User: This site on an acylphosphatase from Alphaproteobacteria sets an exposed tryptophan among charged side chains. How can a minibinder cover the ring while satisfying polar groups that would otherwise face water?

The target sequence is: MKRVRAIIEGRVQGVWFRGWTVDEASKRGLDGWVRNRRDGSVEAVFAGDDGAVDEMLRACWQGPPAAQVSNVRAESVSEPVSAGFDQAPTA

The starting binder is: SEEEREKAARIHRQQRRLFRRANRSLRRKRRQGLRRTREYQEEREDLLDDISGFLDGGGLAHALSLVEDSDPELAERIRELAREARRIRRELQ

Computed backbone of the complex, before any changes:
């Protein structure tokens, strides 16, 4: 089990990135959240099985069809997350 | 396939729940006279981003591609959601 915070950069807002993330993370059984950031990036926390988190991070490099992802940065975190995966308010 | 139909159904439920929840919150704040607050404007911009991403950013096209030939009833529900999203966008702009 692991928990990571990801920052996804590129043309990633206005392209259904958060909706895509909720569906993909939920399908993989991950807990956490995804949100837009005011600097134009997308931020997410993924918590769950080590392999599923790794697969989700790899999927974020592609994103939804209209996204143009230039970078995905990830770091381990310890902040608690609720069960389930949902969108969070913009920060 | 059945997997594609399930995925389209999940997307439909997810987006419908999101749009309705956010729109309800914004409508409540408008009734309370809170339109000029930072919280209202941030929620408004966030919902507009979600709607535009769905309608124009590929979410709708993706969901329809999963079922338009195999489940015309679900395809129509997804198109109904798109019409609802357009109405919400007009209200917010």
């Amino acid at each position: 089990m692991k928990r990571v915070r990801a920052i996804i950069e590129g043309r990633v807002q206005g392209v259904w990135f958060r909706g895509w993330t909720v569906d993909e993370a939920s399908k993989r059984g991950l807990d956490g959240w995804v949100r837009n950031r005011r600097d134009g990036s997308v931020e997410a926390v993924f918590a769950g099985d080590d392999g599923a988190v790794d697969e989700m991070l790899r999927a974020c490099w592609q994103g939804p069809p209209a996204a143009q992802v230039s970078n995905v940065r990830a770091e381990s975190v310890s902040e608690p997350v609720s069960a389930g995966f949902d969108q969070a308010p913009t920060a | 396939s059945e997997e594609e139909r399930e995925k389209a159904a999940r997307i439909h439920r997810q987006q419908r729940r999101l749009f309705r929840r956010a729109n309800r919150s914004l409508r409540r704040k408008r009734r309370q006279g809170l339109r000029r607050t930072r919280e209202y404007q941030e929620e408004r911009e966030d919902l507009l981003d979600d709607i535009s991403g769905f309608l124009d950013g590929g979410g709708l096209a993706h969901a329809l591609s999963l079922v338009e030939d195999s489940d015309p009833e679900l395809a129509e529900r997804i198109r109904e959601l798109a019409r609802e999203a357009r109405r919400i966008r007009r209200e917010l702009q």

Reply: It must balance nonpolar burial against the cost of stripping water from charges. All structures and binding outcomes here are computational predictions, not measurements.

User: What happens with Q14I and Q15N in the binder's first helix? Q14 rests against target V22, while Q15 lies against target W16 and hydrogen-bonds to it.

Reply: The calculation strongly disfavors the pair and finds no reliable binding arrangement. Asparagine may be too short to reach the ring, or branched isoleucine may fit poorly.

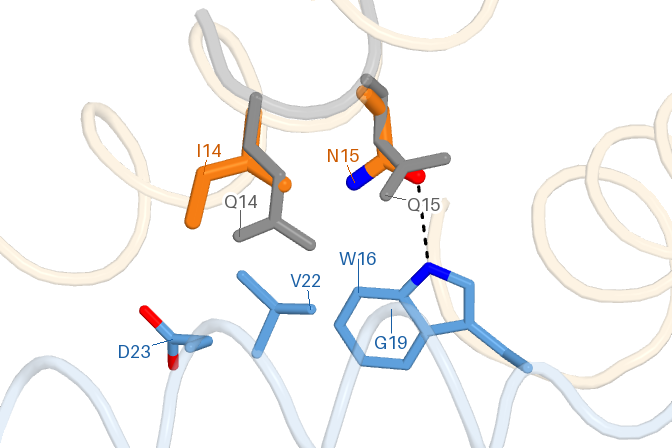
Q14I and Q15N near target W16, G19, V22 and D23, with old side chains gray, new ones orange and target residues blue. Here and below, any dashes link polar atoms that lie close in one sampled model; the text goes by what most predictions agree on, which may be fewer bonds.

User: And I11L with D50S? Binder I11 touches target W16. D50, in the second helix, forms a salt bridge with target R18 and a hydrogen bond with target Q87.

Reply: This variant is heavily disfavored. Leucine contacts target W16 and D23, while serine hydrogen-bonds to R18 but loses Q87. Either the lost link or leucine's different shape could be responsible.

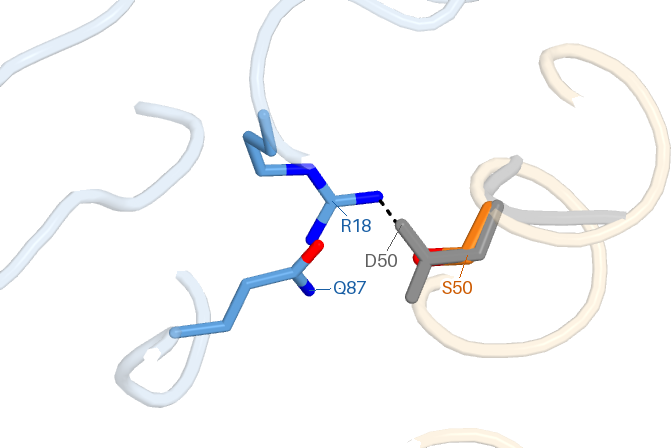
D50S beside target R18 and Q87.

User: What about I11T alone, at that same contact with target W16?

Reply: It is disfavored by a wide margin, and the binder's placement becomes uncertain. Threonine keeps the branching but is smaller and polar, so it probably covers the ring less well.

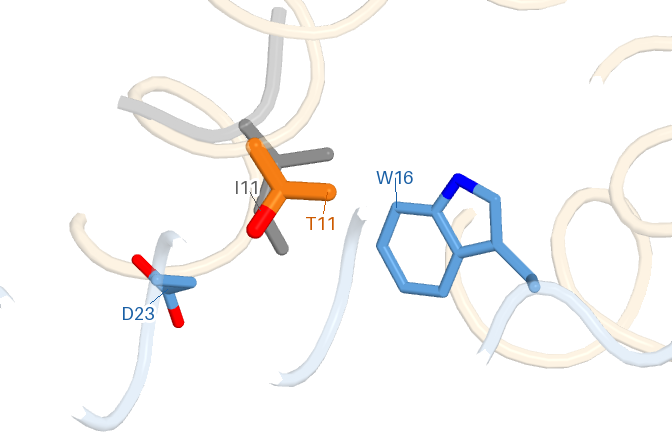
I11T beside target W16 and D23.

User: Binder D46, in the second helix, holds target R18 through a salt bridge and a backbone hydrogen bond, and also hydrogen-bonds to target T90. How does D46A fare?

Reply: The calculation strongly disfavors it. Alanine only grazes those two residues, suggesting that the carboxylate is an important anchor.

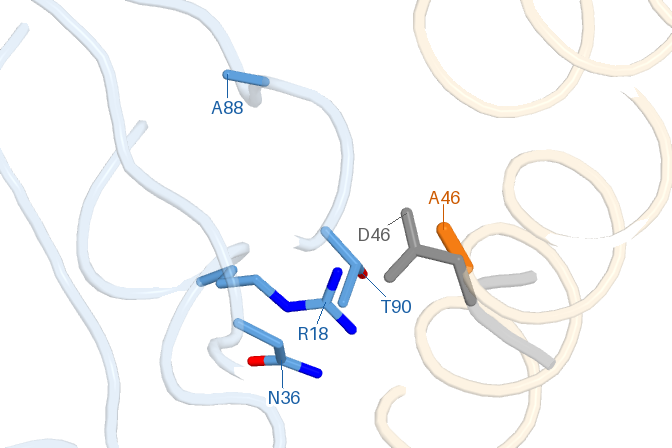
D46A among target R18, N36, A88 and T90.

User: What of E42Q with G53M, both in the binder's second helix? E42 pairs with target R38, and G53 skims target G14, V15 and W16.

Reply: The pair is sharply disfavored, with no dependable complex predicted. One substitution removes a charge and the other adds bulk beside a target loop, and their effects cannot be separated here.

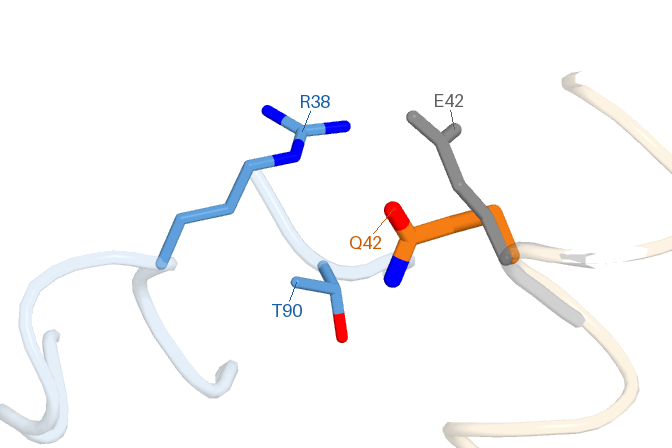
E42Q near target R38 and T90, with the variant laid onto the earlier design's pose.

User: Suppose binder D50, which links target R18 and Q87, takes the substitution D50N.

Reply: The calculation favors it, and it becomes the running best. Asparagine gives up the salt bridge but keeps the hydrogen bond to Q87, while binder K7 gains a salt bridge to target D23. A neutral amide may be easier to bury near the binder's acidic D46 and D49.

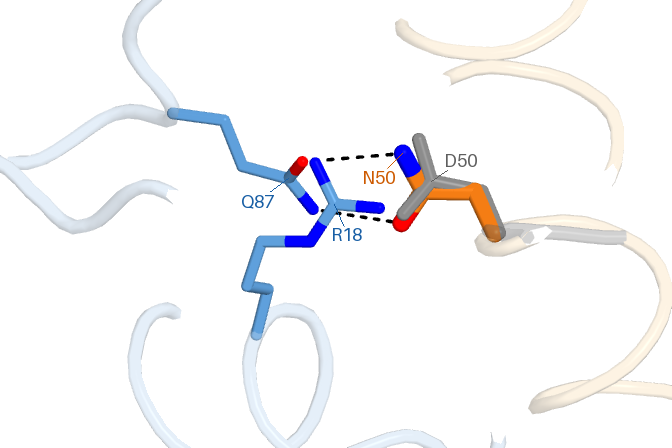
D50N beside target R18 and Q87.

User: With N50 in place, what do D49L and G53A do? Binder D49 pairs with target R18 and hydrogen-bonds to target N36 and the G14 backbone. G53 lightly touches the target's G14 to W16 loop.

Reply: They are strongly disfavored, leaving no trustworthy pose. Leucine cannot make aspartate's polar bonds, a plausible cause, though alanine may contribute.

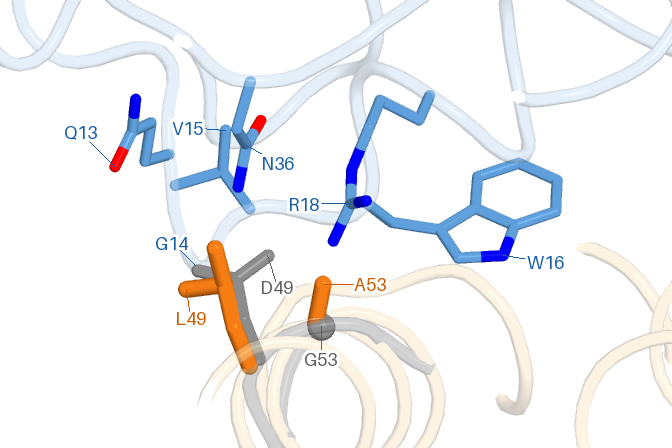
D49L and G53A near target Q13 to W16, R18 and N36, with the variant laid onto the earlier design's pose.

User: How about K7Y with Q15W? Binder K7 pairs with target D23 and E24, close to target K27, and Q15 bonds to target W16.

Reply: This variant is also heavily disfavored, and the model cannot settle on a complex. Two large rings replace flexible polar side chains, so crowding or lost bonds could explain it.

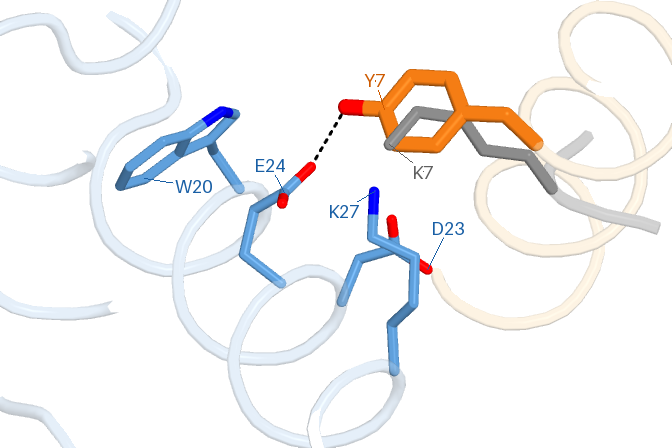
K7Y near target W20, D23, E24 and K27.

User: Binder D46 still ties target R18 to T90. What does D46H do there?

Reply: The calculation weighs heavily against it, yielding no credible placement. Histidine can hydrogen-bond but has no negative charge for the arginine, which fits the alanine result.

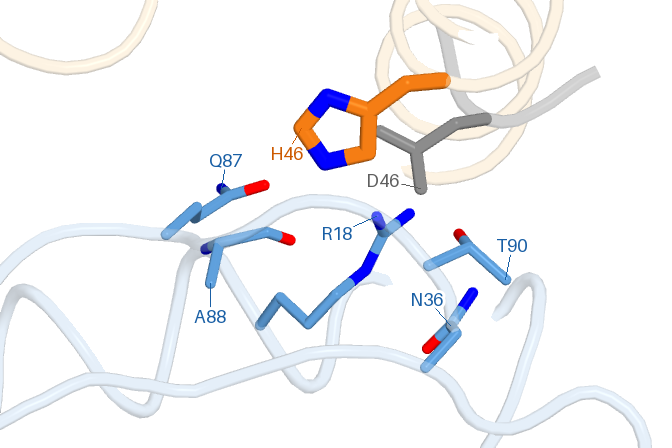
D46H among target R18, N36, Q87, A88 and T90.

User: And E42D with G57S? Binder E42 pairs with target R38, while G57, at the end of the second helix, brushes target G14, V15, W16 and A66.

Reply: The pair is disfavored. Aspartate keeps the salt bridge, and serine touches target V15 and hydrogen-bonds to the G14 backbone. These contacts do not explain the decline, although the binder may need glycine's flexibility here.

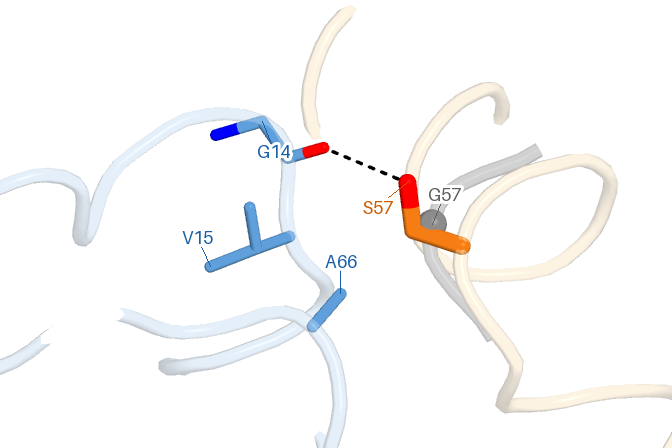
G57S beside target G14, V15 and A66.

User: What about R17L with G53L? R17, in the binder's first helix, forms a salt bridge with target D86, and G53 lies by the target's W16 loop.

Reply: The calculation strongly disfavors them and gives no reliable docking. Losing the charge pair could be costly, as could putting a greasy side chain near target R18.

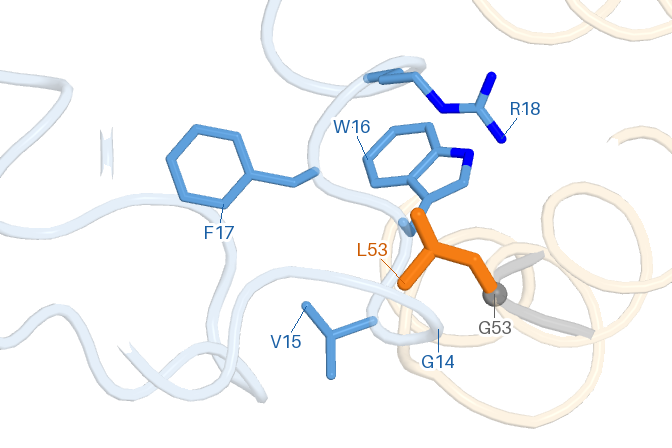
G53L beside target G14 to R18, with the variant laid onto the earlier design's pose.

User: What if K7T replaces the binder lysine that pairs with target D23 and E24?

Reply: The calculation is about indifferent, so K7 stays. Threonine just brushes target D23 and K27, while binder H62 settles against target W16 and Q15 loses its close fit there. The salt bridges seem dispensable, perhaps because water competes for them.

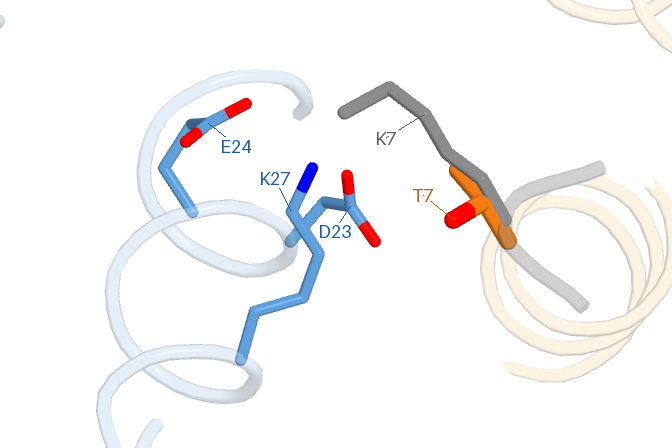
K7T near target D23, E24 and K27.

User: And E42A, at the binder's salt bridge to target R38?

Reply: It is neither favored nor disfavored, and is not carried forward. Alanine makes no lasting target contact, so this bridge probably adds little. That casts suspicion on G53M and G57S in the earlier pairs, without proving either responsible.

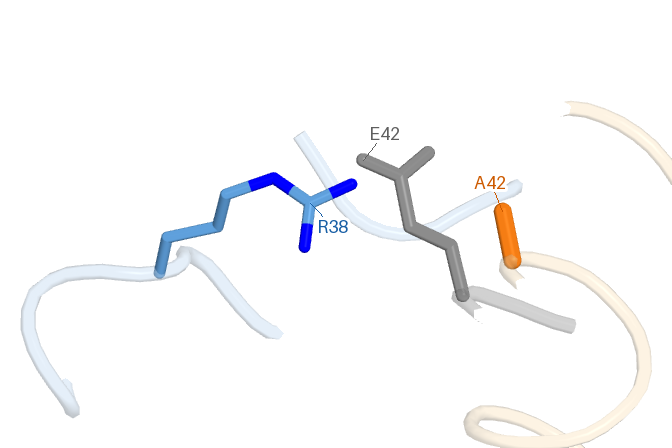
E42A near target R38.

User: How do Q15L and L18Y fare? Binder Q15 bonds to target W16, and L18, a helical turn along, rests against target Q87.

Reply: They are strongly disfavored, with the pose left unresolved. Leucine cannot keep the hydrogen bond, and tyrosine may be too bulky. Every variant changing Q15 has fared badly, but each carries a second substitution.

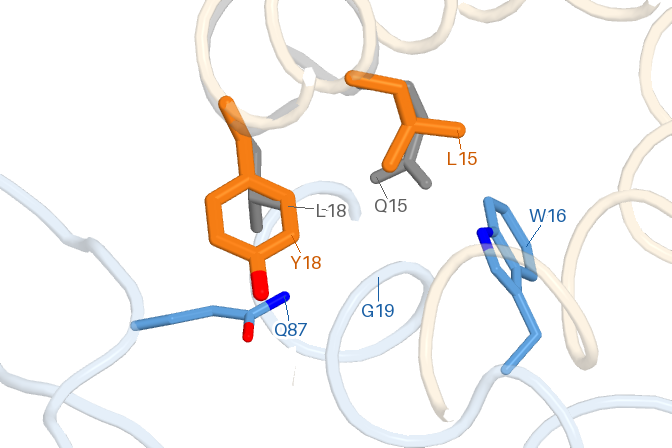
Q15L and L18Y near target W16, G19 and Q87, with the variant laid onto the earlier design's pose.

User: What does L18W alone do at that contact with target Q87?

Reply: The calculation disfavors it. Tryptophan reaches target G19, V22 and Q87 and hydrogen-bonds to D86. However, binder R10 loses its fit against target K27, and Q15 against W16, even as H62 gains one there. The large ring may shift the first helix.

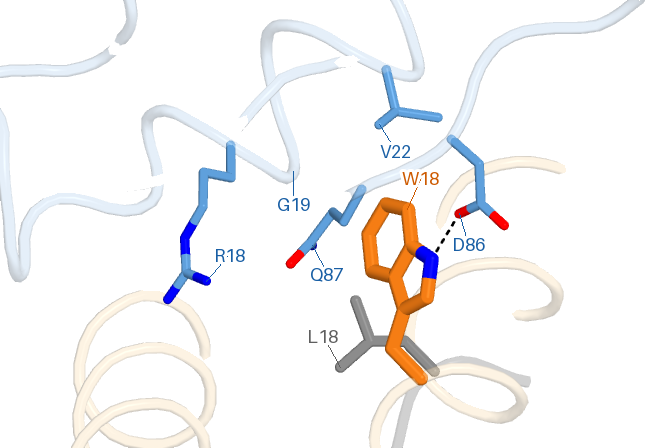
L18W among target R18, G19, V22, D86 and Q87.

User: What about D46E with H62Y? Binder D46 holds target R18 and T90, and H62, in the third helix, only grazes target W16.

Reply: This variant is favored and becomes the running best. Glutamate keeps the R18 salt bridge and hydrogen-bonds to both the side chain and backbone of T90. Tyrosine lies against target W16 and P65. Binder E42 loses its bridge to target R38, and D49 its bond to target G14. Longer acidic reach or better ring coverage could explain the gain, but neither is isolated.

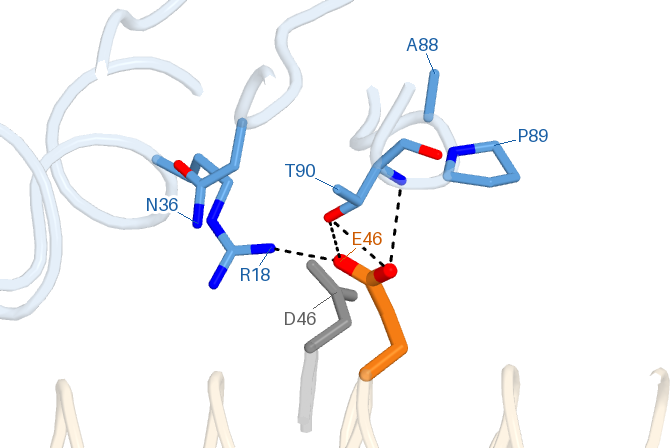
D46E among target R18, N36, A88, P89 and T90.

User: Starting from N50, E46 and Y62, what does G53D do? The binder's glycine now makes only faint contact with target W16.

Reply: The calculation favors it, making it the new running best. Aspartate sits against W16 and forms a salt bridge with target R18. Binder N50 also gains a hydrogen bond to R18, and E46 meets target P89. So a side chain can fit here. Unlike the methionine, alanine and leucine in earlier pairs, this one complements the arginine's charge, which likely helps.

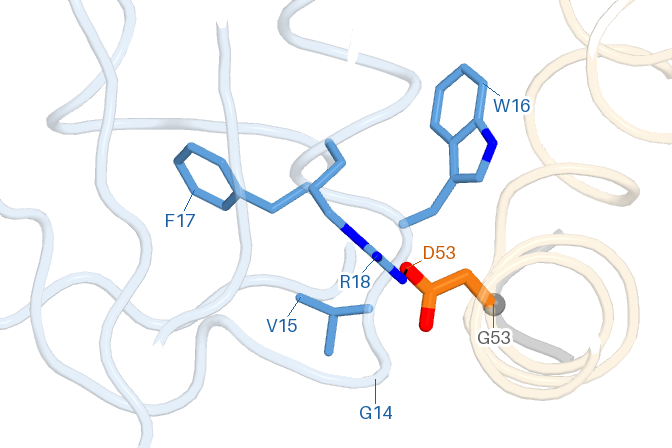
G53D beside target G14 to R18.

User: And L18H, where the binder's leucine now just skims target Q87?

Reply: The prediction is essentially unchanged, so leucine stays. Histidine touches Q87 just as lightly, and binder N50 loses its bond to target R18. The position seems to tolerate a modest ring better than tryptophan.

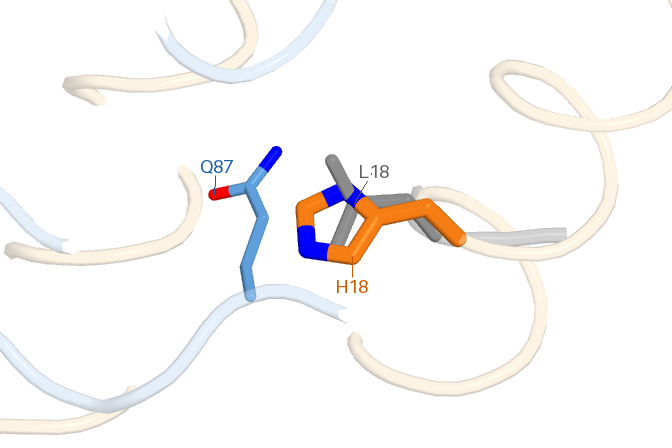
L18H beside target Q87.

User: What happens with G57L, where the binder's glycine brushes target G14, V15, W16 and A66?

Reply: It is strongly disfavored by the calculation. Leucine presses against G14, and binder E46 loses contact with target P89. Together with the serine variant, this suggests that the helix end needs glycine's small size or backbone freedom.

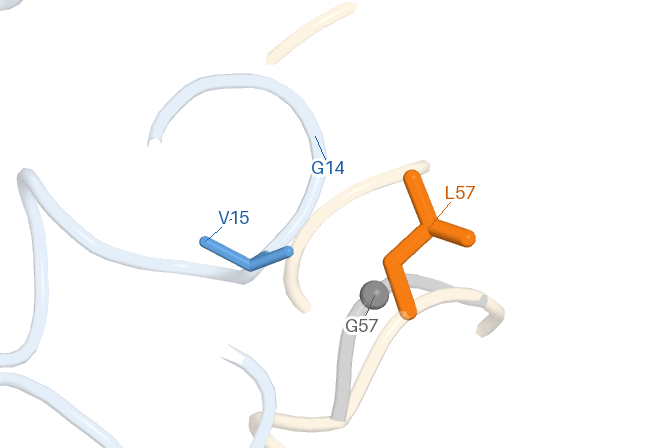
G57L beside target G14 and V15.

User: Which design is best overall?

Reply: The one carrying D46E, D50N, G53D and H62Y. The calculation strongly favors it over the start and predicts its interface with confidence.

Its sequence is: SEEEREKAARIHRQQRRLFRRANRSLRRKRRQGLRRTREYQEEREELLDNISDFLDGGGLAYALSLVEDSDPELAERIRELAREARRIRRELQ

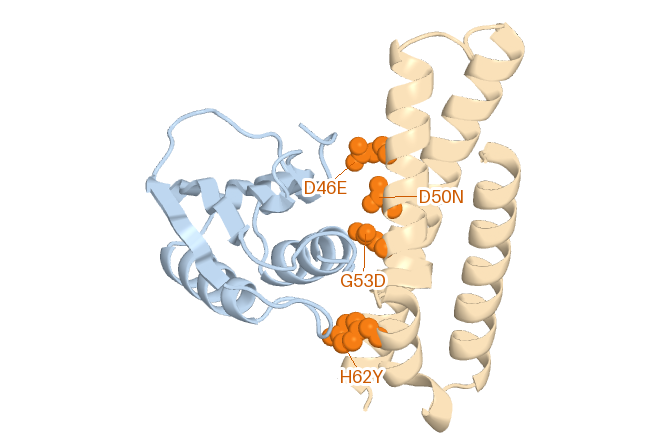
The final complex, with the target pale blue, the binder pale orange and side chains that differ from the start as orange spheres.

User: What does this target want from a binder?

Reply: The predictions favor surrounding target W16 and R18. Around the tryptophan, they favor binder I11 and F54 for nonpolar cover, Q15 for a hydrogen bond and Y62 to reach target P65, though F54 is never varied and Q15 and Y62 are never tested alone. Around the arginine, they favor acids at binder positions 46 and 53, with a neutral amide at 50 that also bonds to target Q87.

The salt bridges from binder K7 and E42 appear individually expendable. The predictions argue against removing the acid at binder position 46, putting threonine at 11 or tryptophan at 18, and replacing glycine at 57. Extra contacts alone do not assure better predicted binding, and here the favored side chains are those matched to the target's ring and its nearby positive charge.